Target: CRISPR-associated endoribonuclease Cas2 from Pyrococcus furiosus.

Target sequence: MYIVVVYDVGVERVNKVKKFLRMHLNWVQNSVFEGEVTLAEFERIKEGLKKIIDENSDSVIIYKLRSMPPRETLGIEKNPIEEII

Starting nanobody, numbered sequentially along the chain: QVQLQESGGGLVQAGGSLRLSCTTSGFTSDNYLISWFRQAPGEEREFVGEILNILGLTRYADSVKGRFTISRDNAKNTFYLQMNSLKTEDTAVYYCARLGGAVSTGDSLSDYDPWGQGTQVTVSS

Computed backbone of the complex, before any changes:
């Protein structure tokens, strides 16, 4: 399955979220990662995010797609910068 | 408190068009989905389509692709469901619902909170 992960997390947790998602997915733009995952990998991503985030102040949506969306649909330029932080 | 209110339902002839509105209030984050569902009498709620607010990504149920379009008016905190080429099988109560919160996937209807109260759409032949 192909997923897009969009997050809005506190500054004290954002670097942990980014580091965790980078292990599984590709950076697209600020607060957005995407990639092809198995069902088992999808479940690991969900559980790993739950361990990092604060349920009361943080928000993560995992959006399921059948295939990689066009870059224009996501509103990003193709590899506009090689920023991986 | 996060709230949703649908409006714009009514009686329309087959082949006609109708635009539903989903007015949002009390949202504290822009990281959410707005999803449209519909329910005919004696049936379960079925997915119609949705929009991921931050990215503007939309997807639709196969039964409505090419006929229904979701859009947003940023100034009015309102999402729209434009329904074209309506069929009698489109007759239902239409709901908007929000997917958001800690870690949200939309795998179950229980993942959506809140729901609007619904608006009736009736398509006559």
């Amino acid at each position: 399955m192909y997923i897009v992960v969009v997050y809005d997390v506190g500054v004290e947790r954002v670097n942990k979220v980014k580091k965790f998602l980078r292990m599984h997915l590709n950076w697209v733009q600020n607060s957005v990662f995407e990639g092809e995952v198995t069902l088992a990998e999808f479940e690991r991503i969900k559980e790993g995010l739950k361990k990092i985030i604060d349920e009361n102040s943080d928000s993560v949506i995992i959006y399921k797609l059948r295939s990689m969306p066009p870059r224009e649909t996501l509103g990003i330029e193709k590899n506009p910068i090689e920023e991986i932080i | 408190q996060v709230q949703l209110q649908e409006s714009g339902g009514g009686l329309v002839q087959a082949g006609g068009s109708l635009r539903l509105s989903c007015t949002t209030s009390g949202f504290t984050s822009d990281n959410y989905l707005i999803s449209w569902f519909r329910q005919a009498p004696g049936e379960e709620r079925e997915f119609v389509g949705e929009i991921l607010n931050i990215l503007g990504l939309t997807r639709y149920a196969d039964s409505v692709k090419g006929r229904f379009t979701i859009s947003r008016d940023n100034a009015k905190n309102t999402f729209y469901l434009q329904m074209n080429s309506l069929k009698t099988e489109d007759t239902a109560v239409y709901y908007c619902a929000r997917l958001g919160g800690a870690v949200s996937t939309g795998d179950s209807l229980s993942d959506y909170d809140p729901w609007g109260q619904g608006t009736q759409v009736t398509v006559s032949s």

All structures and binding effects here came from computation, not experiment.

## Round 1: Y32K

Binder Tyr32, in CDR1, only grazed target Ile61. For Y32K, the model expected binding to hold, and the starting design remained the baseline. Lysine grazed the same residue, suggesting that the aromatic ring had contributed little.

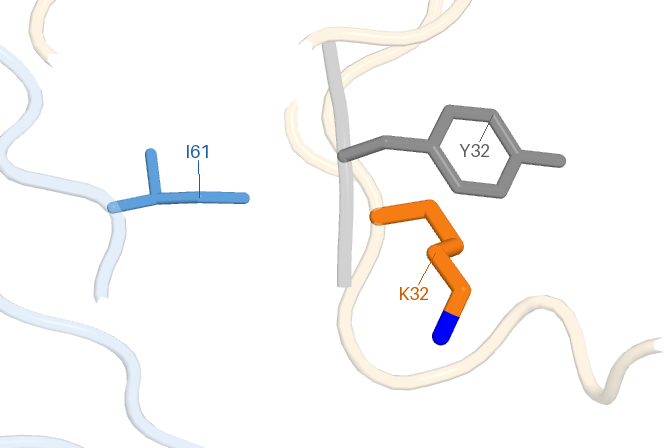
Y32K beside target Ile61, with the old side chain gray, the new one orange and the target blue. Throughout, dashed lines are the polar contacts of just the one model drawn; the text follows the consensus of the predictions, so the two can differ.

## Round 2: D30R

Binder Asp30, in CDR1, had no lasting contact with the target. Per the model, binding after D30R moved neither up nor down, and the change was set aside. Arginine reached target Ile85, while binder Ser29 lost its hydrogen bond to target Asp8, possibly an even trade.

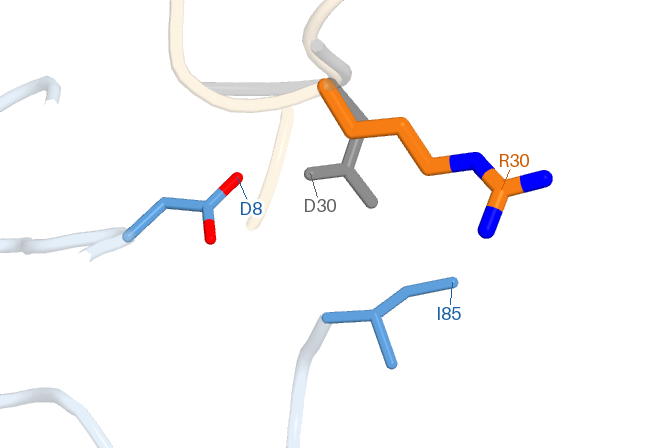
D30R with target Asp8 and Ile85.

## Round 3: N31W

Binder Asn31, in CDR1, hydrogen-bonded to target Ser59 and the Val6 backbone, and rested against Ile61. N31W was predicted to be severely detrimental to binding and was dropped. The model could not place the binder reliably. A bulky indole probably could not fit where the small amide had bonded to the target's strands.

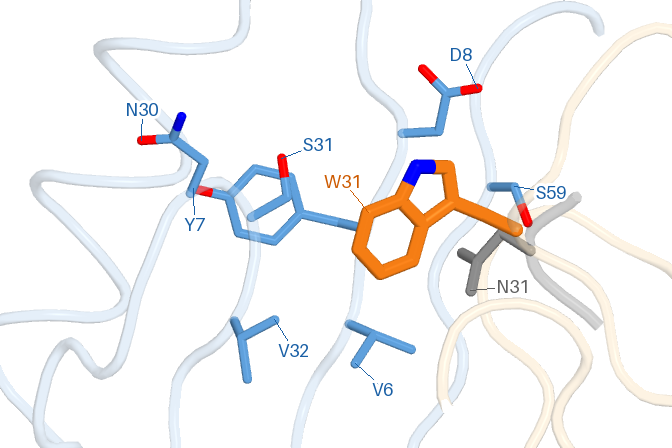
N31W among target Val6, Tyr7, Asp8 and Ser59.

## Round 4: G101F

Binder Gly101, in CDR3, made backbone hydrogen bonds to target Ser59 and Val60. For G101F, the computed binding verdict was favorable, and this design became the baseline.

Phenylalanine gave up those bonds and only brushed target Asp58. However, the backbone of binder Gly100 now bonded to target Ser59, binder Leu99 met target Ile61, and binder Asn31 met target Tyr7. The gain likely came from the loop settling differently, more than from the ring's own contact.

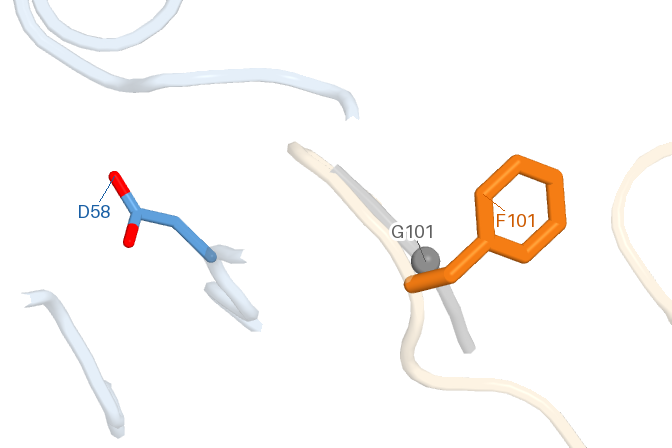
G101F beside target Asp58.

## Round 5: V103I

Binder Val103, in CDR3, sat against target Leu49, Lys50 and Ile53, around the end of a helix. For V103I, the model expected binding to fall, so valine stayed. Isoleucine added target Val60, but binder Glu50 and Leu52 lost their packing against target Tyr63, and binder Leu99 left target Ile61. In this baseline, the extra methyl group may have cost more elsewhere than it gained locally.

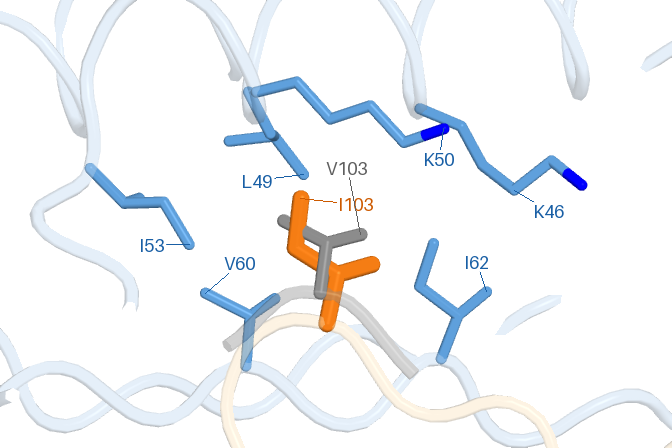
V103I among target Leu49, Lys50, Ile53 and Val60.

## Round 6: N31M

Binder Asn31 still hydrogen-bonded to target Val6 and Ser59, and also touched Tyr7, Asp8 and Ile61. Modelled binding after N31M moved sharply downward, and the baseline stood. Methionine spread over target Val6, Tyr7, Asp8, Ser31, Ile81 and Ile84 but made no hydrogen bonds. As with tryptophan, nonpolar bulk seemed a poor substitute for a compact amide.

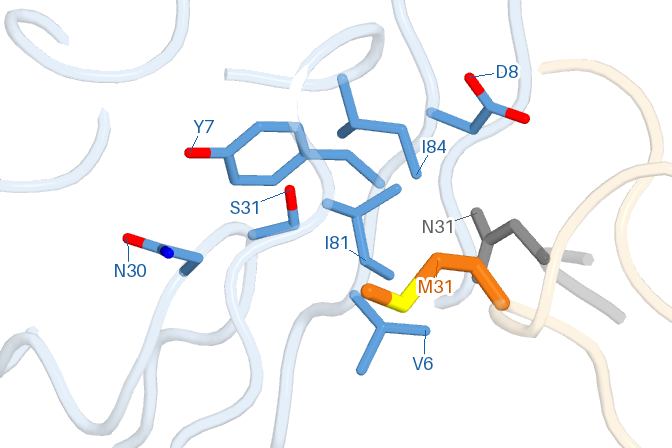
N31M with target Val6, Tyr7, Asp8, Ser31, Ile81 and Ile84.

## Round 7: A102T

Binder Ala102, in CDR3, touched target Glu55 and paired its backbone with target Asp58 and Val60. A102T was predicted to harm binding greatly and was discarded. Threonine kept the Glu55 and Val60 contacts but lost the Asp58 bond, and binder Leu52 came away from target Ile61 and Tyr63. A branched side chain may have crowded this close backbone pairing.

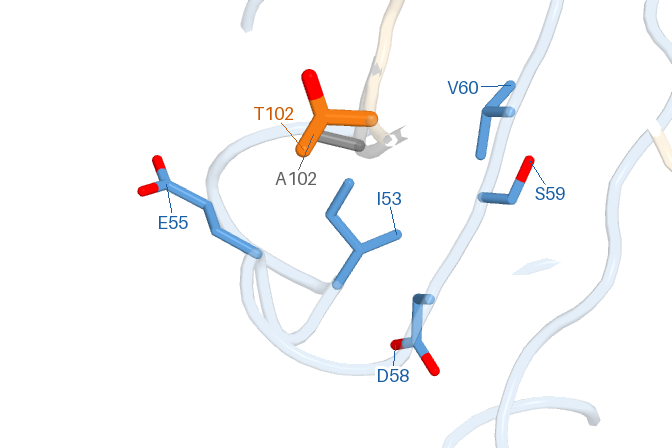
A102T with target Glu55, Asp58 and Val60.

## Round 8: G100S

Binder Gly100, in CDR3, hydrogen-bonded through its backbone to target Ser59. The predicted verdict on G100S was strongly unfavorable, and glycine was retained. Serine lost that bond and only skimmed target Ser59 and Ile61, while the binder shifted on the target. The loop probably depended on glycine's small size or backbone freedom.

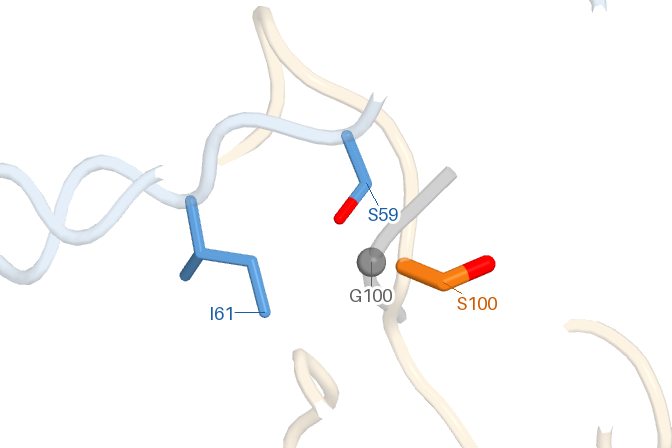
G100S beside target Ser59 and Ile61.

## Round 9: D30R, I54V, F101G, V103I

Binder Asp30 had no stable partner, and Ile54, in CDR2, lay against target Val6. Binder Phe101 brushed target Asp58, and binder Val103 met target Leu49, Lys50 and Ile53. For D30R, I54V, F101G and V103I together, the model expected binding to fall, and none was kept.

Arg30 found no partner, Val54 and Ile103 preserved the earlier contacts, and Gly101 regained its bonds to target Ser59 and Val60. The decline was consistent with rounds 4 and 5 but could not be assigned to one change.

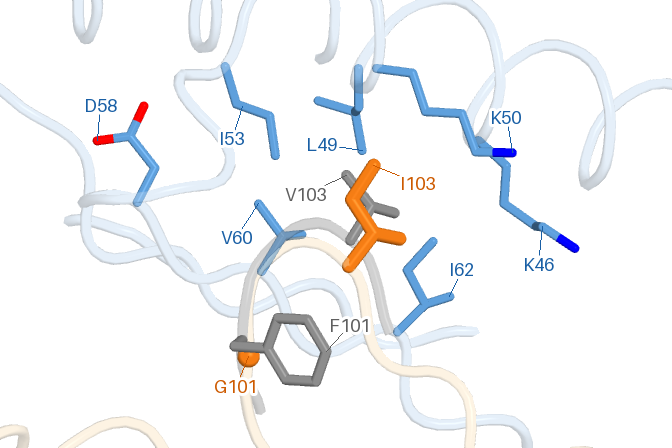
V103I and F101G with target Leu49, Lys50, Ile53, Asp58 and Val60.

## Round 10: S29H, Y32L, L57M, D107Y

In the binder's CDR1, Ser29 hydrogen-bonded to target Asp8 and Tyr32 grazed target Ile61. CDR2 Leu57 covered target Tyr63, Thr73 and Leu74, and CDR3 Asp107 formed a salt bridge with target Lys64. Applied together, S29H, Y32L, L57M and D107Y were predicted to be highly detrimental, and the baseline stood.

No dependable binding arrangement emerged. Removing the charge opposite Lys64 was one plausible cause, but all three loops had changed at once.

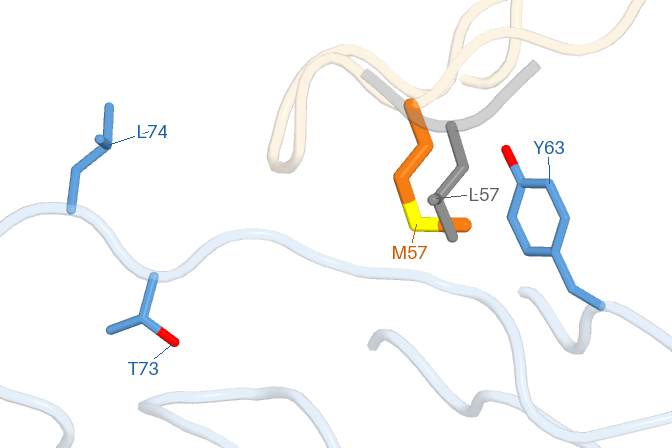
L57M with target Tyr63, Thr73 and Leu74.

## Round 11: Y32V

Binder Tyr32 still made only glancing contact with target Ile61. For Y32V, the computed binding verdict was neutral, and tyrosine stayed. Valine touched Ile61 just as lightly, again suggesting that the ring was dispensable.

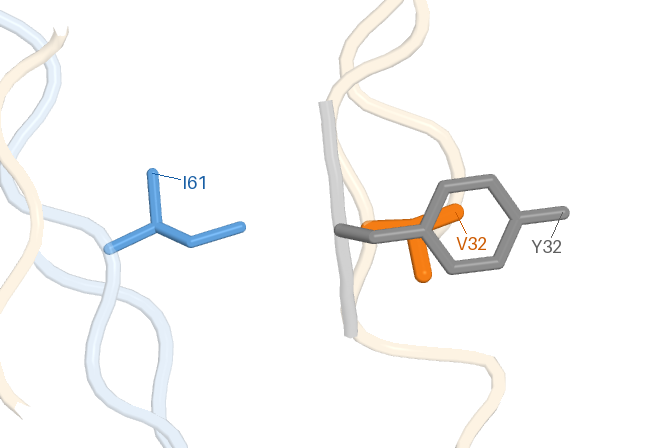
Y32V beside target Ile61.

## Round 12: N31V, Y32V, L52Y, S104T

Binder Asn31 bonded to target Val6 and Ser59, and binder Tyr32 grazed target Ile61. CDR2 Leu52 lay across target Ile61 and Tyr63, while CDR3 Ser104 paired its backbone with target Val60 and Ile62. For N31V, Y32V, L52Y and S104T, the model expected binding to fall steeply, and the set was dropped.

The binder's placement became too uncertain to read contacts. Earlier rounds made the loss of Asn31 a likely contributor, though added bulk at positions 52 and 104 could also have mattered.

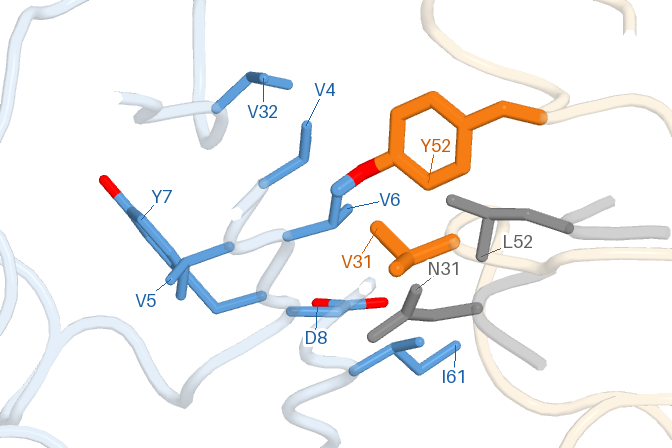
N31V and L52Y with target Val4, Val6, Tyr7, Asp8, Val32 and Ile61.

## Round 13: N31K, T58W, S104V, T105I

Binder Asn31 and Ser104 held the hydrogen bonds just described. CDR2 Thr58 skimmed target Tyr63, and CDR3 Thr105 rested on target Phe42 and Ile62. Per the model, binding after N31K, T58W, S104V and T105I moved far below the baseline, which was retained.

Again the complex could not be modelled with confidence. Replacing Asn31 might have sufficed to explain this, so the other changes could not be judged individually.

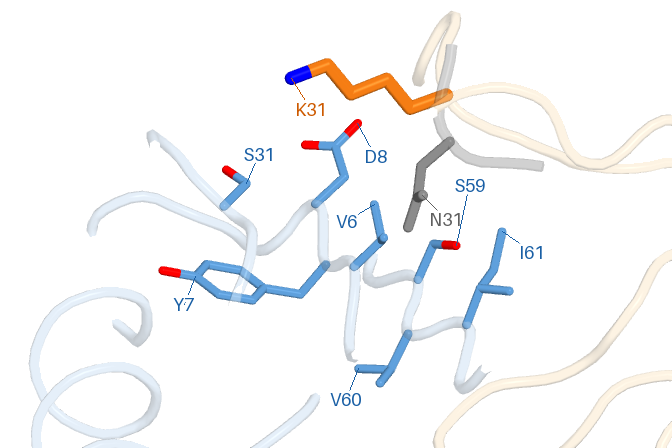
N31K among target Val6, Tyr7, Asp8, Ser59 and Ile61.

## Round 14: L109E

Binder Leu109, in CDR3, made no persistent contact with the target. L109E was predicted to be neutral for binding and was not adopted. Glutamate also lacked a partner. Elsewhere, binder Arg59 gained hydrogen bonds to target Tyr63 and the Lys64 backbone, perhaps offset by binder Leu33 and Leu52 leaving target Ile61.

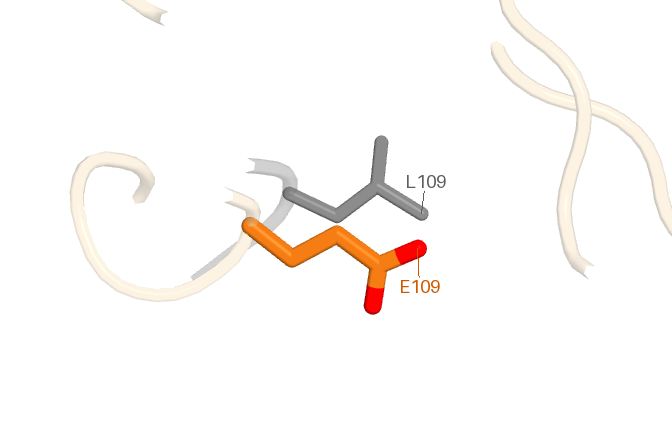
L109E, with no target residue near enough to draw.

## Round 15: D30R, Y32K, F101G, L109E

Binder Asp30 and Leu109 lacked stable partners, while binder Tyr32 and Phe101 lightly touched target Ile61 and Asp58, respectively. For D30R, Y32K, F101G and L109E together, the predicted binding verdict was strongly favorable. All four entered the baseline, undoing the change from round 4.

Lys32 formed a salt bridge with target Asp8, which lost its bond to binder Ser29. Arg30 brushed target Gln29, Gly101 lay lightly against target Asp58 and Ser59, and Glu109 remained unpaired. Binder Asn31 traded its bond to the target's Val6 backbone for one to Tyr7, binder Glu50 bonded to target Tyr63, and binder Leu52 reached target Val6.

Pairing lysine with the acidic Asp8 was an attractive explanation, but Y32K alone had formed no such bridge. D30R, Y32K and L109E had each been neutral in their own rounds, so the gain appeared to depend on the combination.

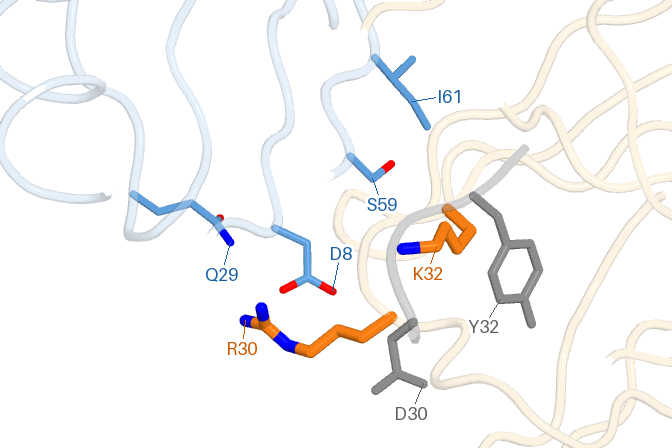
Y32K and D30R with target Asp8, Gln29, Ser59 and Ile61.

## Round 16: V103I

Binder Val103 now contacted target Lys50, Ile53 and Ile62. For V103I on this baseline, the model expected binding to hold, and valine stayed. Isoleucine added target Leu49, while binder Lys32 exchanged its salt bridge with target Asp8 for a hydrogen bond to target Ser59. As in round 5, extra local packing seemed to carry a cost elsewhere, though here the two balanced.

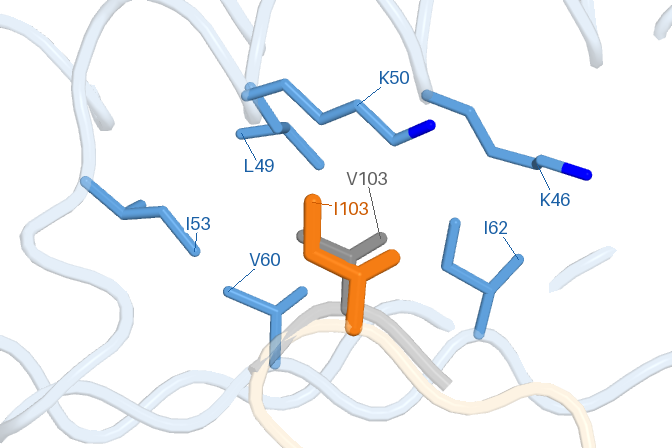
V103I among target Leu49, Lys50, Ile53 and Ile62.

## Round 17: I54K

Binder Ile54, in CDR2, nestled against target Val6 and Val32. Modelled binding after I54K moved steeply downward, and the change was rejected. The model found no reliable placement for the binder, probably because these nonpolar strand residues offered nothing to compensate for burying a charge.

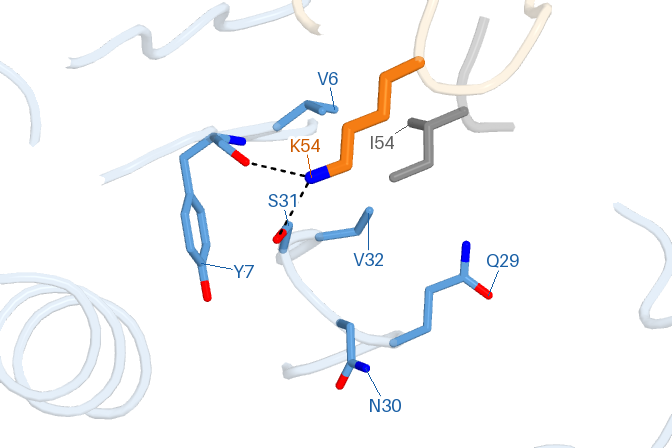
I54K with target Val6, Tyr7, Gln29 and Val32.

## Round 18: D111E

Binder Asp111, in CDR3, had no consistent target contact. D111E was predicted to be slightly beneficial for binding and was kept. Glutamate carried the same charge on a longer side chain and likewise found no partner, so the contacts did not explain the small gain.

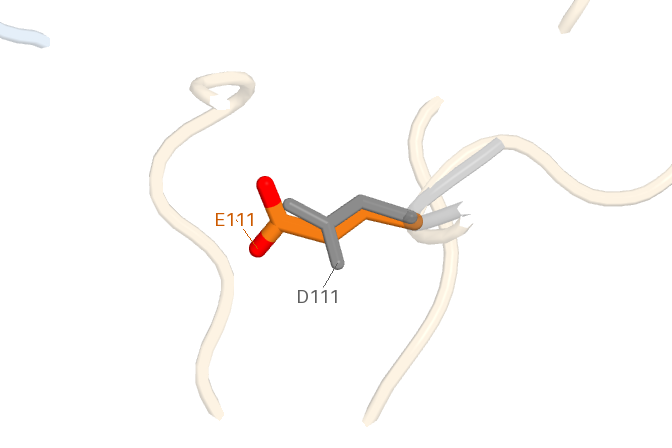
D111E, with no target residue near enough to draw.

## Final design and what the predictions favored

The best design carried D30R, Y32K, L109E and D111E. It was predicted to bind far better than the start, with a confidently modelled interface.

Final sequence: QVQLQESGGGLVQAGGSLRLSCTTSGFTSRNKLISWFRQAPGEEREFVGEILNILGLTRYADSVKGRFTISRDNAKNTFYLQMNSLKTEDTAVYYCARLGGAVSTGDSESEYDPWGQGTQVTVSS

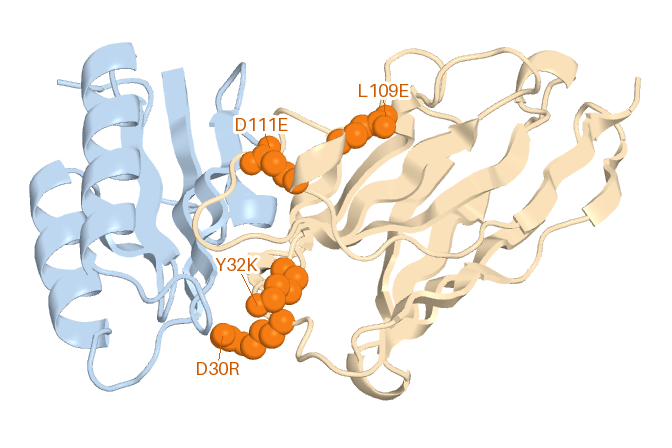
The final complex, with the target pale blue, the binder pale orange and side chains that differ from the start as orange spheres.

The predictions favored a CDR3 running along the target's strand, with the backbones of binder Ala102 and Ser104 bonded to target Val60 and, for Ser104, Ile62. Glycine suited binder position 100 and alanine suited 102, where even modest enlargement was costly. Valine sufficed at 103, against target Leu49, Lys50 and Ile53. Binder Thr105 met target Phe42, and binder Asp107 paired with target Lys64, though neither was changed alone.

In CDR2, the favored design laid nonpolar Leu52, Ile54, Leu55 and Leu57 over the target surface formed by Val6, Val32, Tyr63, Leu65 and Leu74, with binder Glu50 and Arg59 hydrogen-bonding to Tyr63. In CDR1, the predictions favored a compact amide at 31 and, within the round 15 combination, a lysine at 32 facing target Asp8.

The predictions argued against replacing binder Asn31, putting lysine at 54, enlarging 100 or 102, or adding local packing at the expense of established contacts elsewhere.